The target is a DUF6894 family protein from an unclassified Bradyrhizobium, possibly a single domain of it.

Target sequence: MARYFFHSKNGKVTLDEEGLELADIDAVREEAYFFGRETVWATPVSEFWAGESQSVWVTDGPNATGETILRLELSATSSP

Starting nanobody, numbered sequentially along the chain: EVQLVESGGGLVQAGGSLRLSCVASGITIRLRLMAWYRQPPGNERDWVATILREQTNYADSVKGRFTVSRDNAKNTLYLQMNSLEPEDTATYYCWDMRKGIWGQGTLVTVSS

Folding the sequences together gives this model.
């Protein structure tokens, strides 16, 4: 029923201009979950451990405008 | 029902080029992790390339020669293959990670 915009940061910020039409917040949460999981899966191991946080967030306007509906954030730390 | 249909394979001379297409139905590919794999005759299926949004990754054996891309309006994934070598001979498959679904494959034969 509404259009939601999925953005990511993995060293580089990629903003969503097109969006995806989804029925409700449960559909938004599901899409964000899978998009986030696939973003991590697509990240080379060396880049993953480079110490930068990765995030996925969803807004109700294109190019990260409007309100932020949800955010997923993954950080990893490692000791010698 | 989710379907992936590959096309564009054929016989090509070494040094030539081909562009493979994978038309998806039942899913929208724009935000999904999609991949190309290939299976040489009598061998296991090997990873070729992955695309998620603007992020692409390639197997070392094809880096610099192959380019994965997509056309969101046509819901189609592409593999541009340049400088083809006989060892590139294989059946090429597109793959959707989220559903674990493969296409039927398209055969590429590279002759010397």
């Amino acid at each position: 029923m509404a259009r939601y915009f999925f953005h990511s940061k993995n060293g580089k910020v990629t903003l969503d201009e097109e969006g995806l039409e989804l029925a409700d917040i449960d559909a938004v949460r599901e899409e964000a979950y899978f998009f986030g999981r696939e973003t991590v899966w697509a990240t080379p191991v060396s880049e993953f451990w480079a110490g930068e946080s990765q995030s996925v967030w969803v807004t109700d306007g294109p190019n990260a405008t409007g309100e932020t509906i949800l955010r997923l954030e993954l950080s990893a730390t490692s000791s010698p | 029902e989710v379907q992936l249909v590959e096309s564009g394979g054929g016989l090509v001379q070494a040094g030539g080029s081909l562009r493979l297409s994978c038309v998806a139905s039942g899913i929208t590919i724009r935000l999904r992790l999609m991949a190309w794999y290939r299976q040489p005759p009598g061998n296991e299926r090997d990873w070729v390339a992955t695309i998620l949004r603007e992020q692409t990754n390639y197997a070392d054996s094809v880096k610099g020669r192959f380019t994965v891309s997509r056309d969101n309006a046509k819901n189609t994934l592409y593999l541009q293959m340049n400088s083809l070598e006989p060892e590139d001979t294989a059946t090429y498959y597109c793959w959707d990670m989220r559903k674990g679904i493969w296409g039927q494959g398209t055969l590429v034969t590279v002759s010397s």

Every structure and effect described here comes from computer modelling of the interface, not from measurement.

The first variant combined R30→Y and L33→Y in CDR1 with L52→H in CDR2. Binder R30 had formed salt bridges with target D16 and E18, L33 had packed against target E38, W41 and A42, and L52 had rested on target F35, E38, T39 and A42. The set was predicted to be neutral, and the starting design remained the running best. Y30 hydrogen-bonded to D16, Y33 preserved the leucine's contacts, and H52 kept only E38 and T39. Gains elsewhere, including a hydrogen bond from binder N72 to target E18, may have offset the losses.

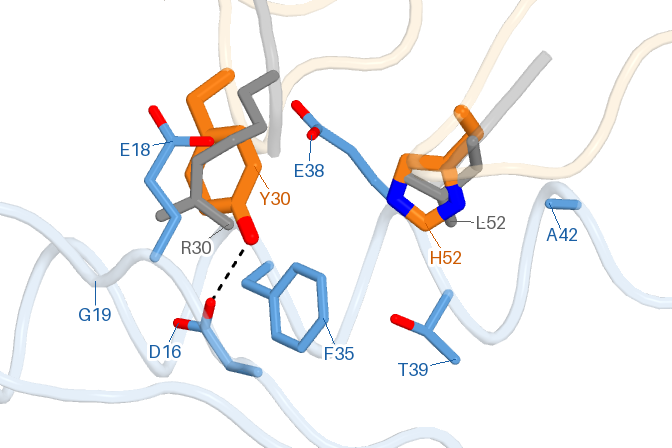
R30→Y and L52→H near target D16, E18, F35 and E38, with old side chains in gray, new ones in orange and target residues in blue. Each close-up shows one of several predicted models, with close polar atoms joined by dashes; the description keeps to bonds found in a majority of the models.

Next came L33→E, L52→Q and R53→K. Both leucines had lain against the target helix bearing E38, while R53 had touched target F35 and hydrogen-bonded to the backbone of target F6. The prediction was strongly deleterious, with no reliable binding mode. A glutamate beside E38 could have introduced repulsion as two hydrophobic side chains disappeared.

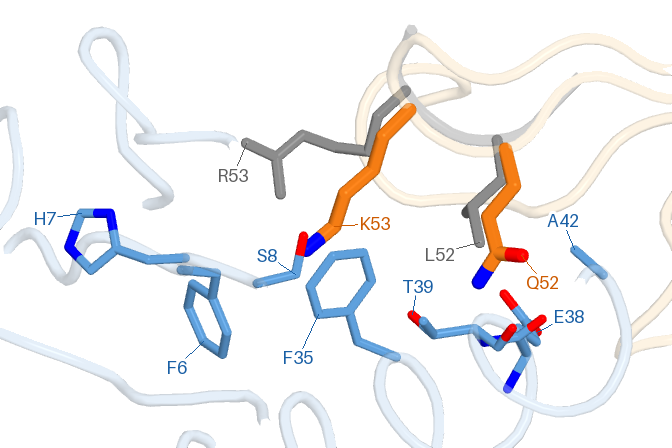
R53→K and L52→Q laid onto the earlier pose, near target F6, F35 and E38.

R53→M and E54→G altered neighbouring CDR2 residues, the arginine that reached target F6 and a glutamate that formed a salt bridge with target K12. The pair was predicted to be beneficial and became the running best. M53 packed against target T14, D16 and F35, G54 only grazed K12 and T14, and binder L31 gained contact with F35. Methionine's flexible, nonpolar chain probably suited this site, although glycine may also have helped the loop settle.

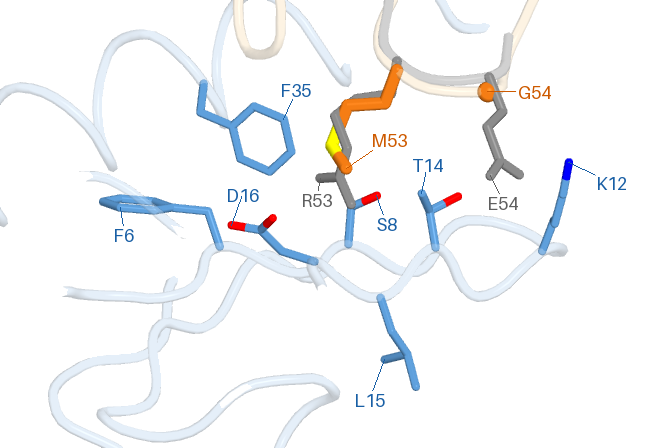
R53→M and E54→G near target K12, T14, D16 and F35.

On this background, L33→I and G54→F were joined by R98→L in CDR3. L33 had packed on the target helix, G54 had made little contact, and R98 had formed salt bridges with target E31 and E38 while lying against target F34. The combination was predicted to be highly deleterious and could not be placed with confidence. Leucine cannot pair with acidic side chains, which offered one likely explanation.

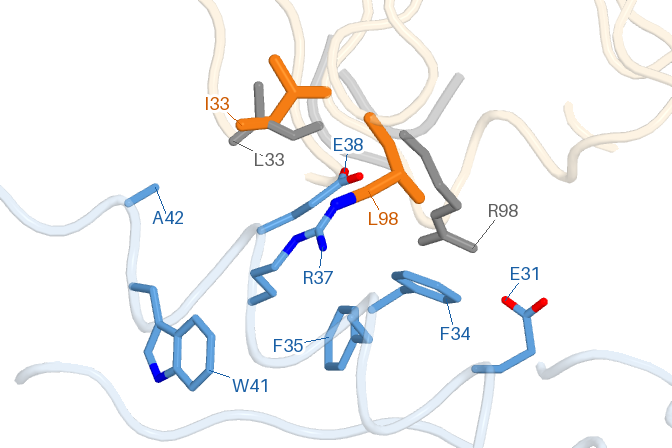
R98→L and L33→I near target E31, F34, E38 and W41.

L33→N was paired with T50→D, replacing the leucine against target W41 and a CDR2 threonine that brushed the same tryptophan. Modelling indicated a strongly deleterious effect and left the complex uncertain. Two more polar side chains were probably poor partners for the broad indole ring.

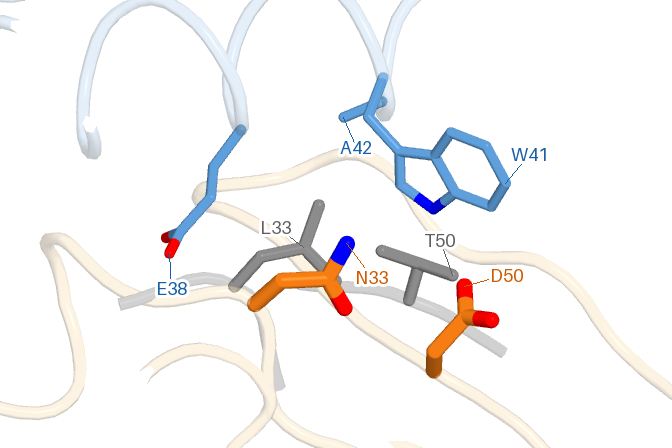
L33→N and T50→D near target E38, W41 and A42.

L31→H and L33→S changed both CDR1 leucines, the first of which had contacted target F6, L20 and F35, and the second target E38, W41 and A42. This variant was predicted to be severely deleterious. No dependable pose emerged, plausibly because hydrophobic packing was reduced at two sites together.

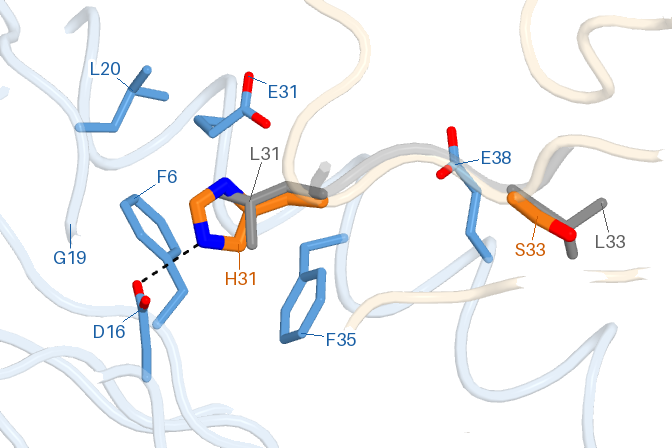
L31→H and L33→S near target F6, L20, F35 and E38.

The following variant carried M53→R, N57→D and K99→T. M53 had packed on target T14, D16 and F35, N57 had hydrogen-bonded to the backbone of target A42, and K99 had no stable partner. The predicted effect was deleterious. R53 recovered its bond to the target F6 backbone but lost the packing on T14 and D16, and binder L31 left target L20. D57 made no lasting contact, perhaps because aspartate lacks asparagine's hydrogen-bond donor.

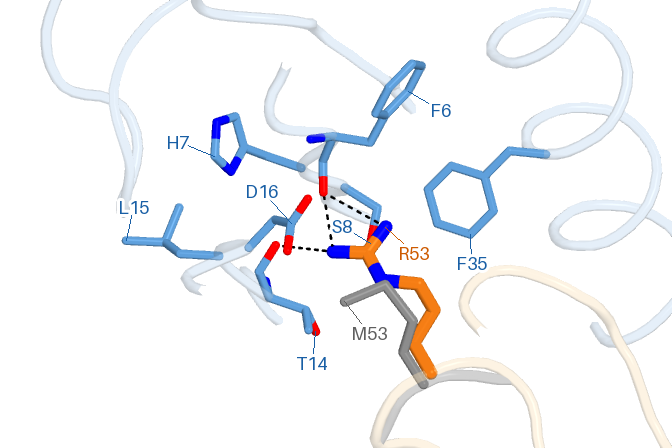
M53→R near target F6, T14, D16 and F35.

R30→K, L33→K and G54→Y replaced the arginine paired with target D16 and E18, the leucine on target W41, and the glycine near target K12 and T14. Together they were predicted to be strongly deleterious, and no convincing complex formed. Lysine retained the charge at position 30, so a new charge beside W41 or added bulk in CDR2 seemed likelier causes.

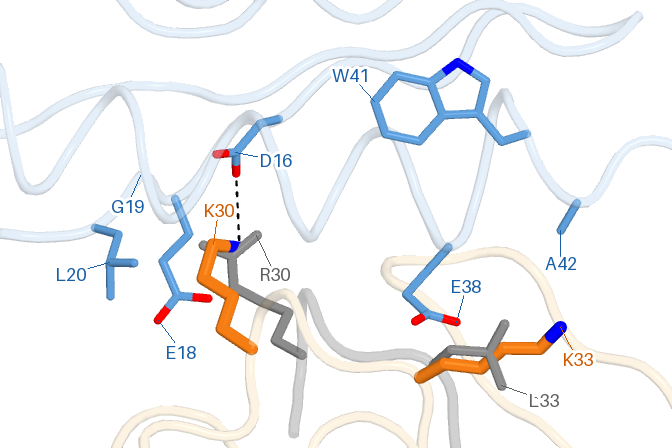
R30→K and L33→K near target D16, E18, E38 and W41.

R32→D and R98→Y exchanged two arginines. Binder R32 had only skimmed target E38, whereas R98 had paired with both target E31 and E38. A large deleterious effect was predicted, without a trustworthy pose. Removing two positive charges and adding a negative one probably made the binder a poor match for this acidic helix.

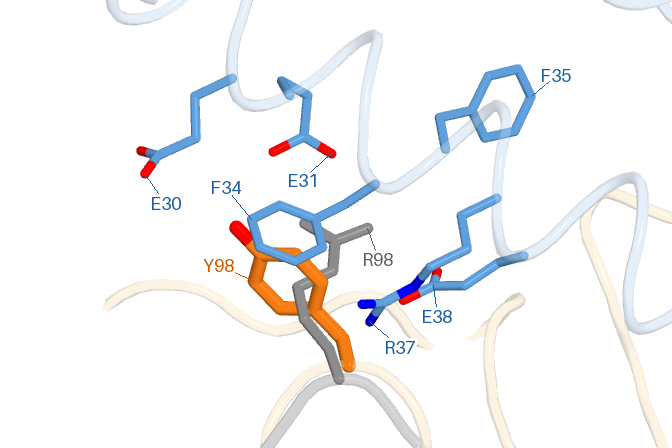
R98→Y laid onto the earlier pose, near target E31, F34 and E38.

T50→S and N57→K affected the light contact with target W41 and the hydrogen bond to the target A42 backbone. These mutations were predicted to be deleterious. S50 had no steady partner, K57 scarcely reached A42, and binder L52 lost its packing on that alanine. Despite small gains in CDR1, the hold on this end of the helix appeared to loosen.

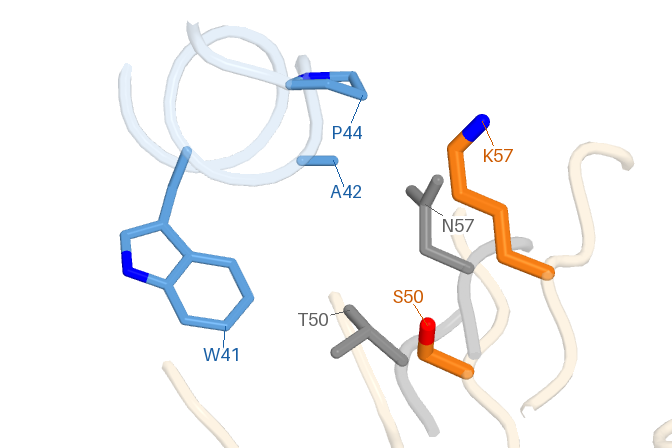
N57→K and T50→S near target W41, A42 and P44.

Another variant combined R30→G with L33→F, at the residues facing the target's D16–E18 loop and its E38–A42 helix segment. It was predicted to be highly deleterious. G30 lost the salt bridges and merely brushed target L20, while F33 held E38 but neither W41 nor A42. Binder L52 and N57 also lost contact with A42, suggesting that both sides of the interface had suffered.

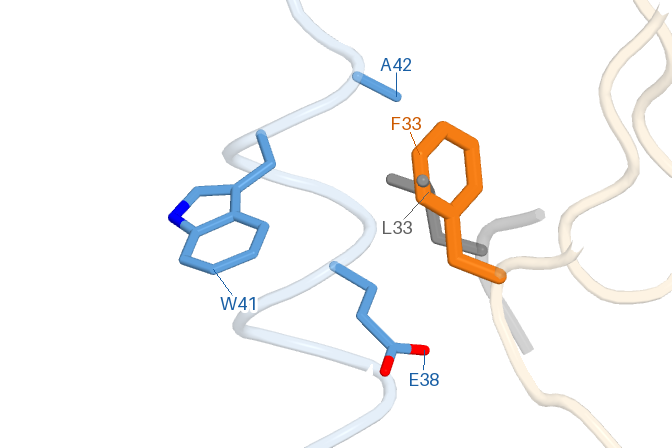
L33→F near target E38, W41 and A42.

L31→F, Q55→M and N57→D were then tested together. L31 had sat among target F6, L20 and F35, Q55 had no stable contact in the running best, and N57 had bonded to target A42. The result was predicted to be strongly deleterious, with the binder's placement unresolved. Phenylalanine may have crowded the leucine's site, and aspartate could not donate the bond made by N57.

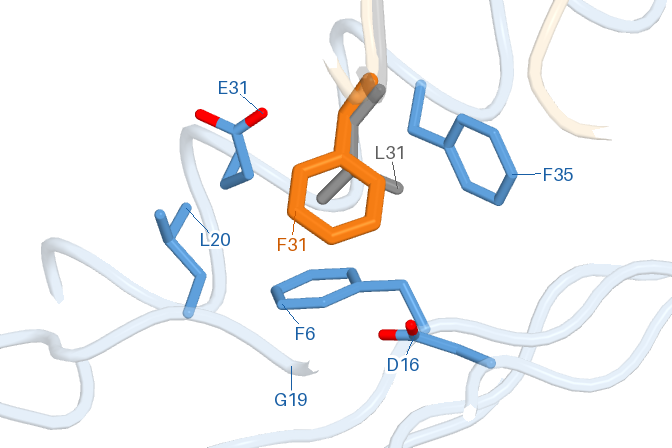
L31→F near target F6, L20 and F35.

R30→H, R32→H and K99→S replaced three basic residues. R30 had paired with target D16 and E18, R32 had lightly touched target E38, and K99 had no regular partner. The trio was predicted to be beneficial and was carried forward as the running best. H30 hydrogen-bonded to D16 and packed on both D16 and E18, H32 still only grazed E38, and S99 stayed uninvolved. Binder L31 gained target E31, and framework N72 hydrogen-bonded to E18. A compact ring may have let this region fit more closely, though no single mutation could be credited.

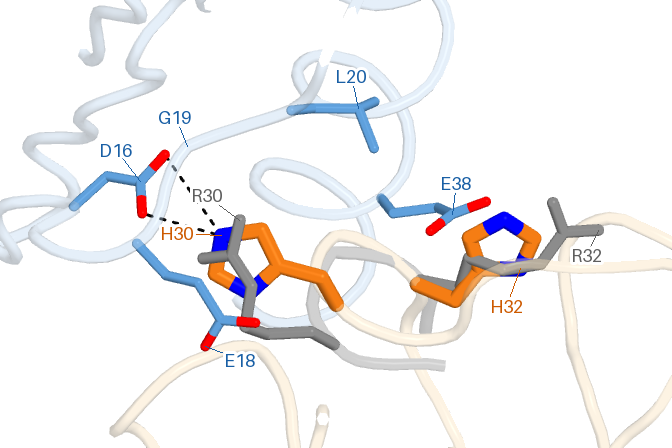
R30→H and R32→H near target D16, E18 and E38.

From the new running best came L33→I and Q55→G. L33 still packed on target E38, W41 and A42, and Q55 now hydrogen-bonded to target N10 and T14. The prediction was deleterious. I33 touched only E38 and lacked the backbone hydrogen bond that leucine had made to it. G55 lost both bonds, and binder L52 came away from the helix. Isoleucine branches closer to the backbone than leucine and may have fitted less well.

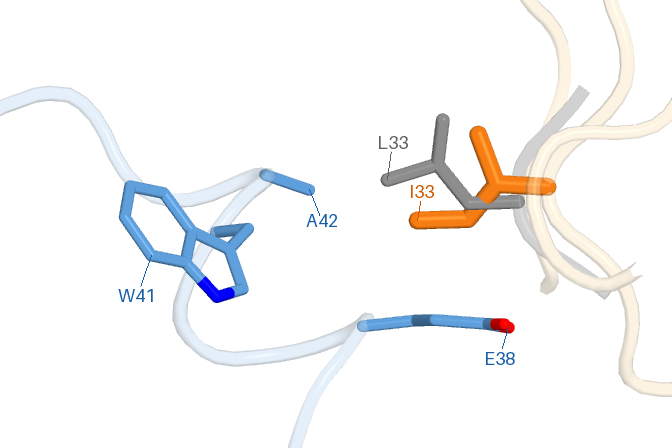
L33→I near target E38, W41 and A42.

L33→I was also combined with L52→A and G54→P. Both leucines had lain on the target helix, L52 against F35, E38 and T39, while G54 had just reached target T14. This set was predicted to be severely deleterious. I33 again kept only E38, and binder A52 was apparently too short to maintain contact. P54 packed on T14, but binder Q55 lost its bond to target N10, possibly because proline constrained the loop.

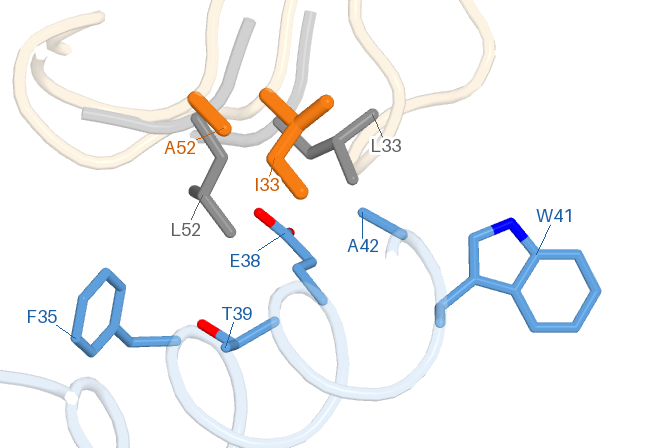
L33→I and L52→A near target F35, E38, T39 and W41.

H30→D, Q55→L and R98→V replaced the respective partners of target D16, of target N10 and T14, and of target E31 and E38. Their predicted effect was strongly deleterious, and the model found no secure pose. Aspartate would have faced an acidic loop, while leucine and valine could not supply the former polar interactions.

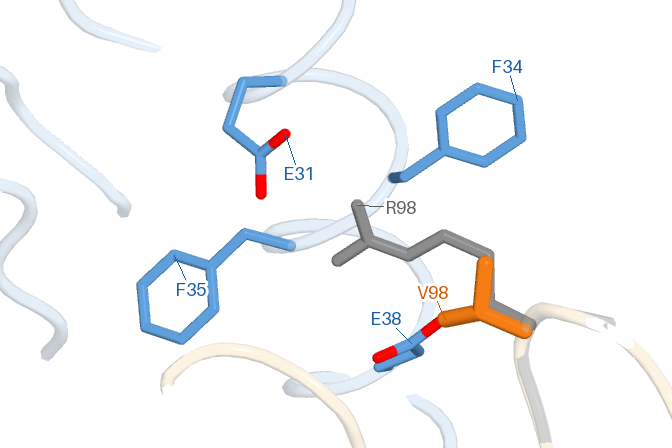
R98→V laid onto the earlier pose, near target E31, F34 and E38.

M53→L, G54→E and G100→D changed the methionine on target T14, D16 and F35, the glycine beside T14, and a CDR3 glycine without stable contacts. The variant was predicted to be deleterious. L53 retained T14 and F35 but lost D16, E54 did not regain its salt bridge with target K12, and D100 found no partner. Shorter reach and extra negative charge near an acidic surface could both have contributed.

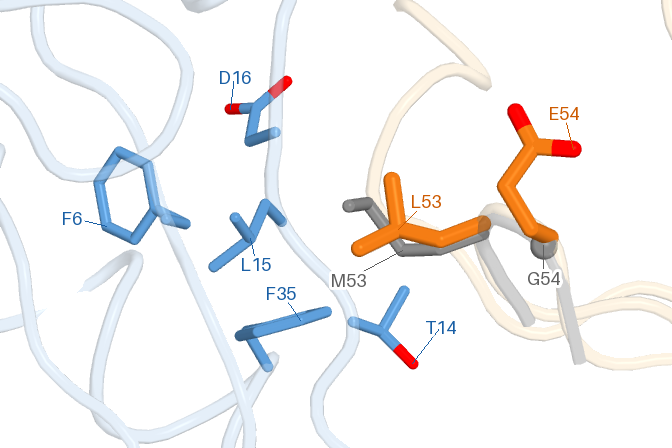
M53→L and G54→E near target T14, D16 and F35.

L31→M and L33→W enlarged the residues that had contacted target F6, L20, E31 and F35 and target E38, W41 and A42, respectively. The pair was predicted to be highly deleterious. M31 lost L20, and W33 kept its backbone bond to E38 but no longer packed on it. Binder H30 and L52 also lost some packing. Added bulk may have displaced the loops, although these modest changes did not fully explain so large an effect.

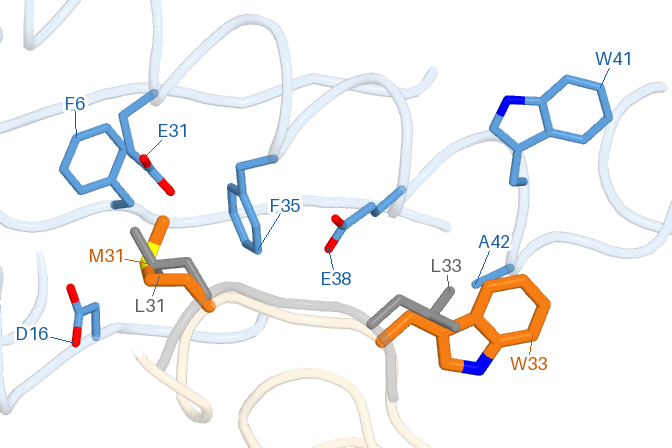
L31→M and L33→W near target F6, F35, E38 and W41.

L31→T and R98→L replaced the leucine among target F6, L20 and F35 and the arginine between target E31 and E38. A strongly deleterious effect was predicted, with no well-defined complex. Threonine probably underfilled the hydrophobic site, while leucine removed both salt bridges.

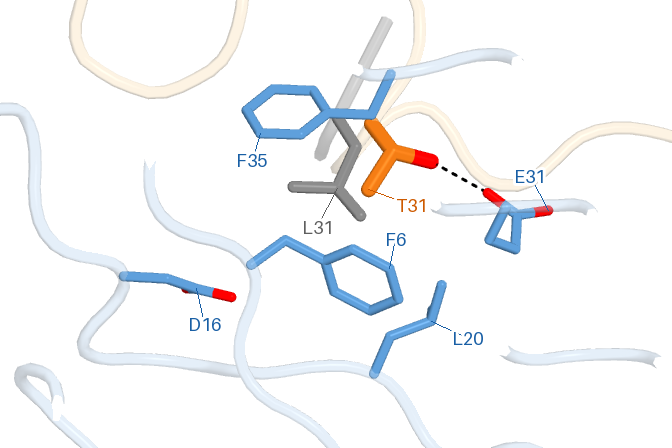
L31→T near target F6, L20, E31 and F35.

The best design overall carried R30→H, R32→H, R53→M, E54→G and K99→S. It was predicted to be far better than the start, with moderate confidence in its modelled interface.

Final sequence: EVQLVESGGGLVQAGGSLRLSCVASGITIHLHLMAWYRQPPGNERDWVATILMGQTNYADSVKGRFTVSRDNAKNTLYLQMNSLEPEDTATYYCWDMRSGIWGQGTLVTVSS

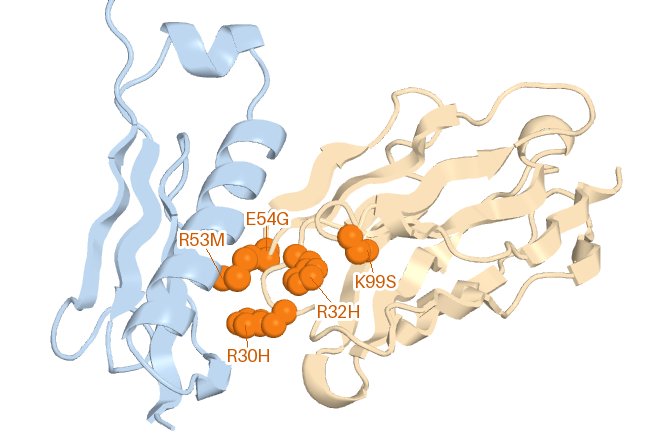
The final complex, with the target in pale blue, the binder in pale orange and side chains that differ from the start as orange spheres.

For this target, the predictions favored medium-sized hydrophobic side chains at the centre of the interface: binder L31 against target F6, L20 and F35, L33 against E38, W41 and A42, L52 against F35, E38 and T39, and M53 against T14, D16 and F35. Binder M97 also packed on target W41. Around this core they favored R98 for salt bridges to target E31 and E38, a hydrogen-bonding ring such as H30 at the target's D16–E18 loop, Q55 for bonds to target N10 and T14, and a small residue at binder position 54.

Because mutations always came in groups, these preferences remain inferences. Every variant that replaced L31, N57 or R98 was predicted to be deleterious, and at position 33 only tyrosine appeared in a neutral combination. The predictions argued for avoiding new acidic side chains, charged or small polar replacements for the core leucines, and any loss of the arginine facing the acidic helix.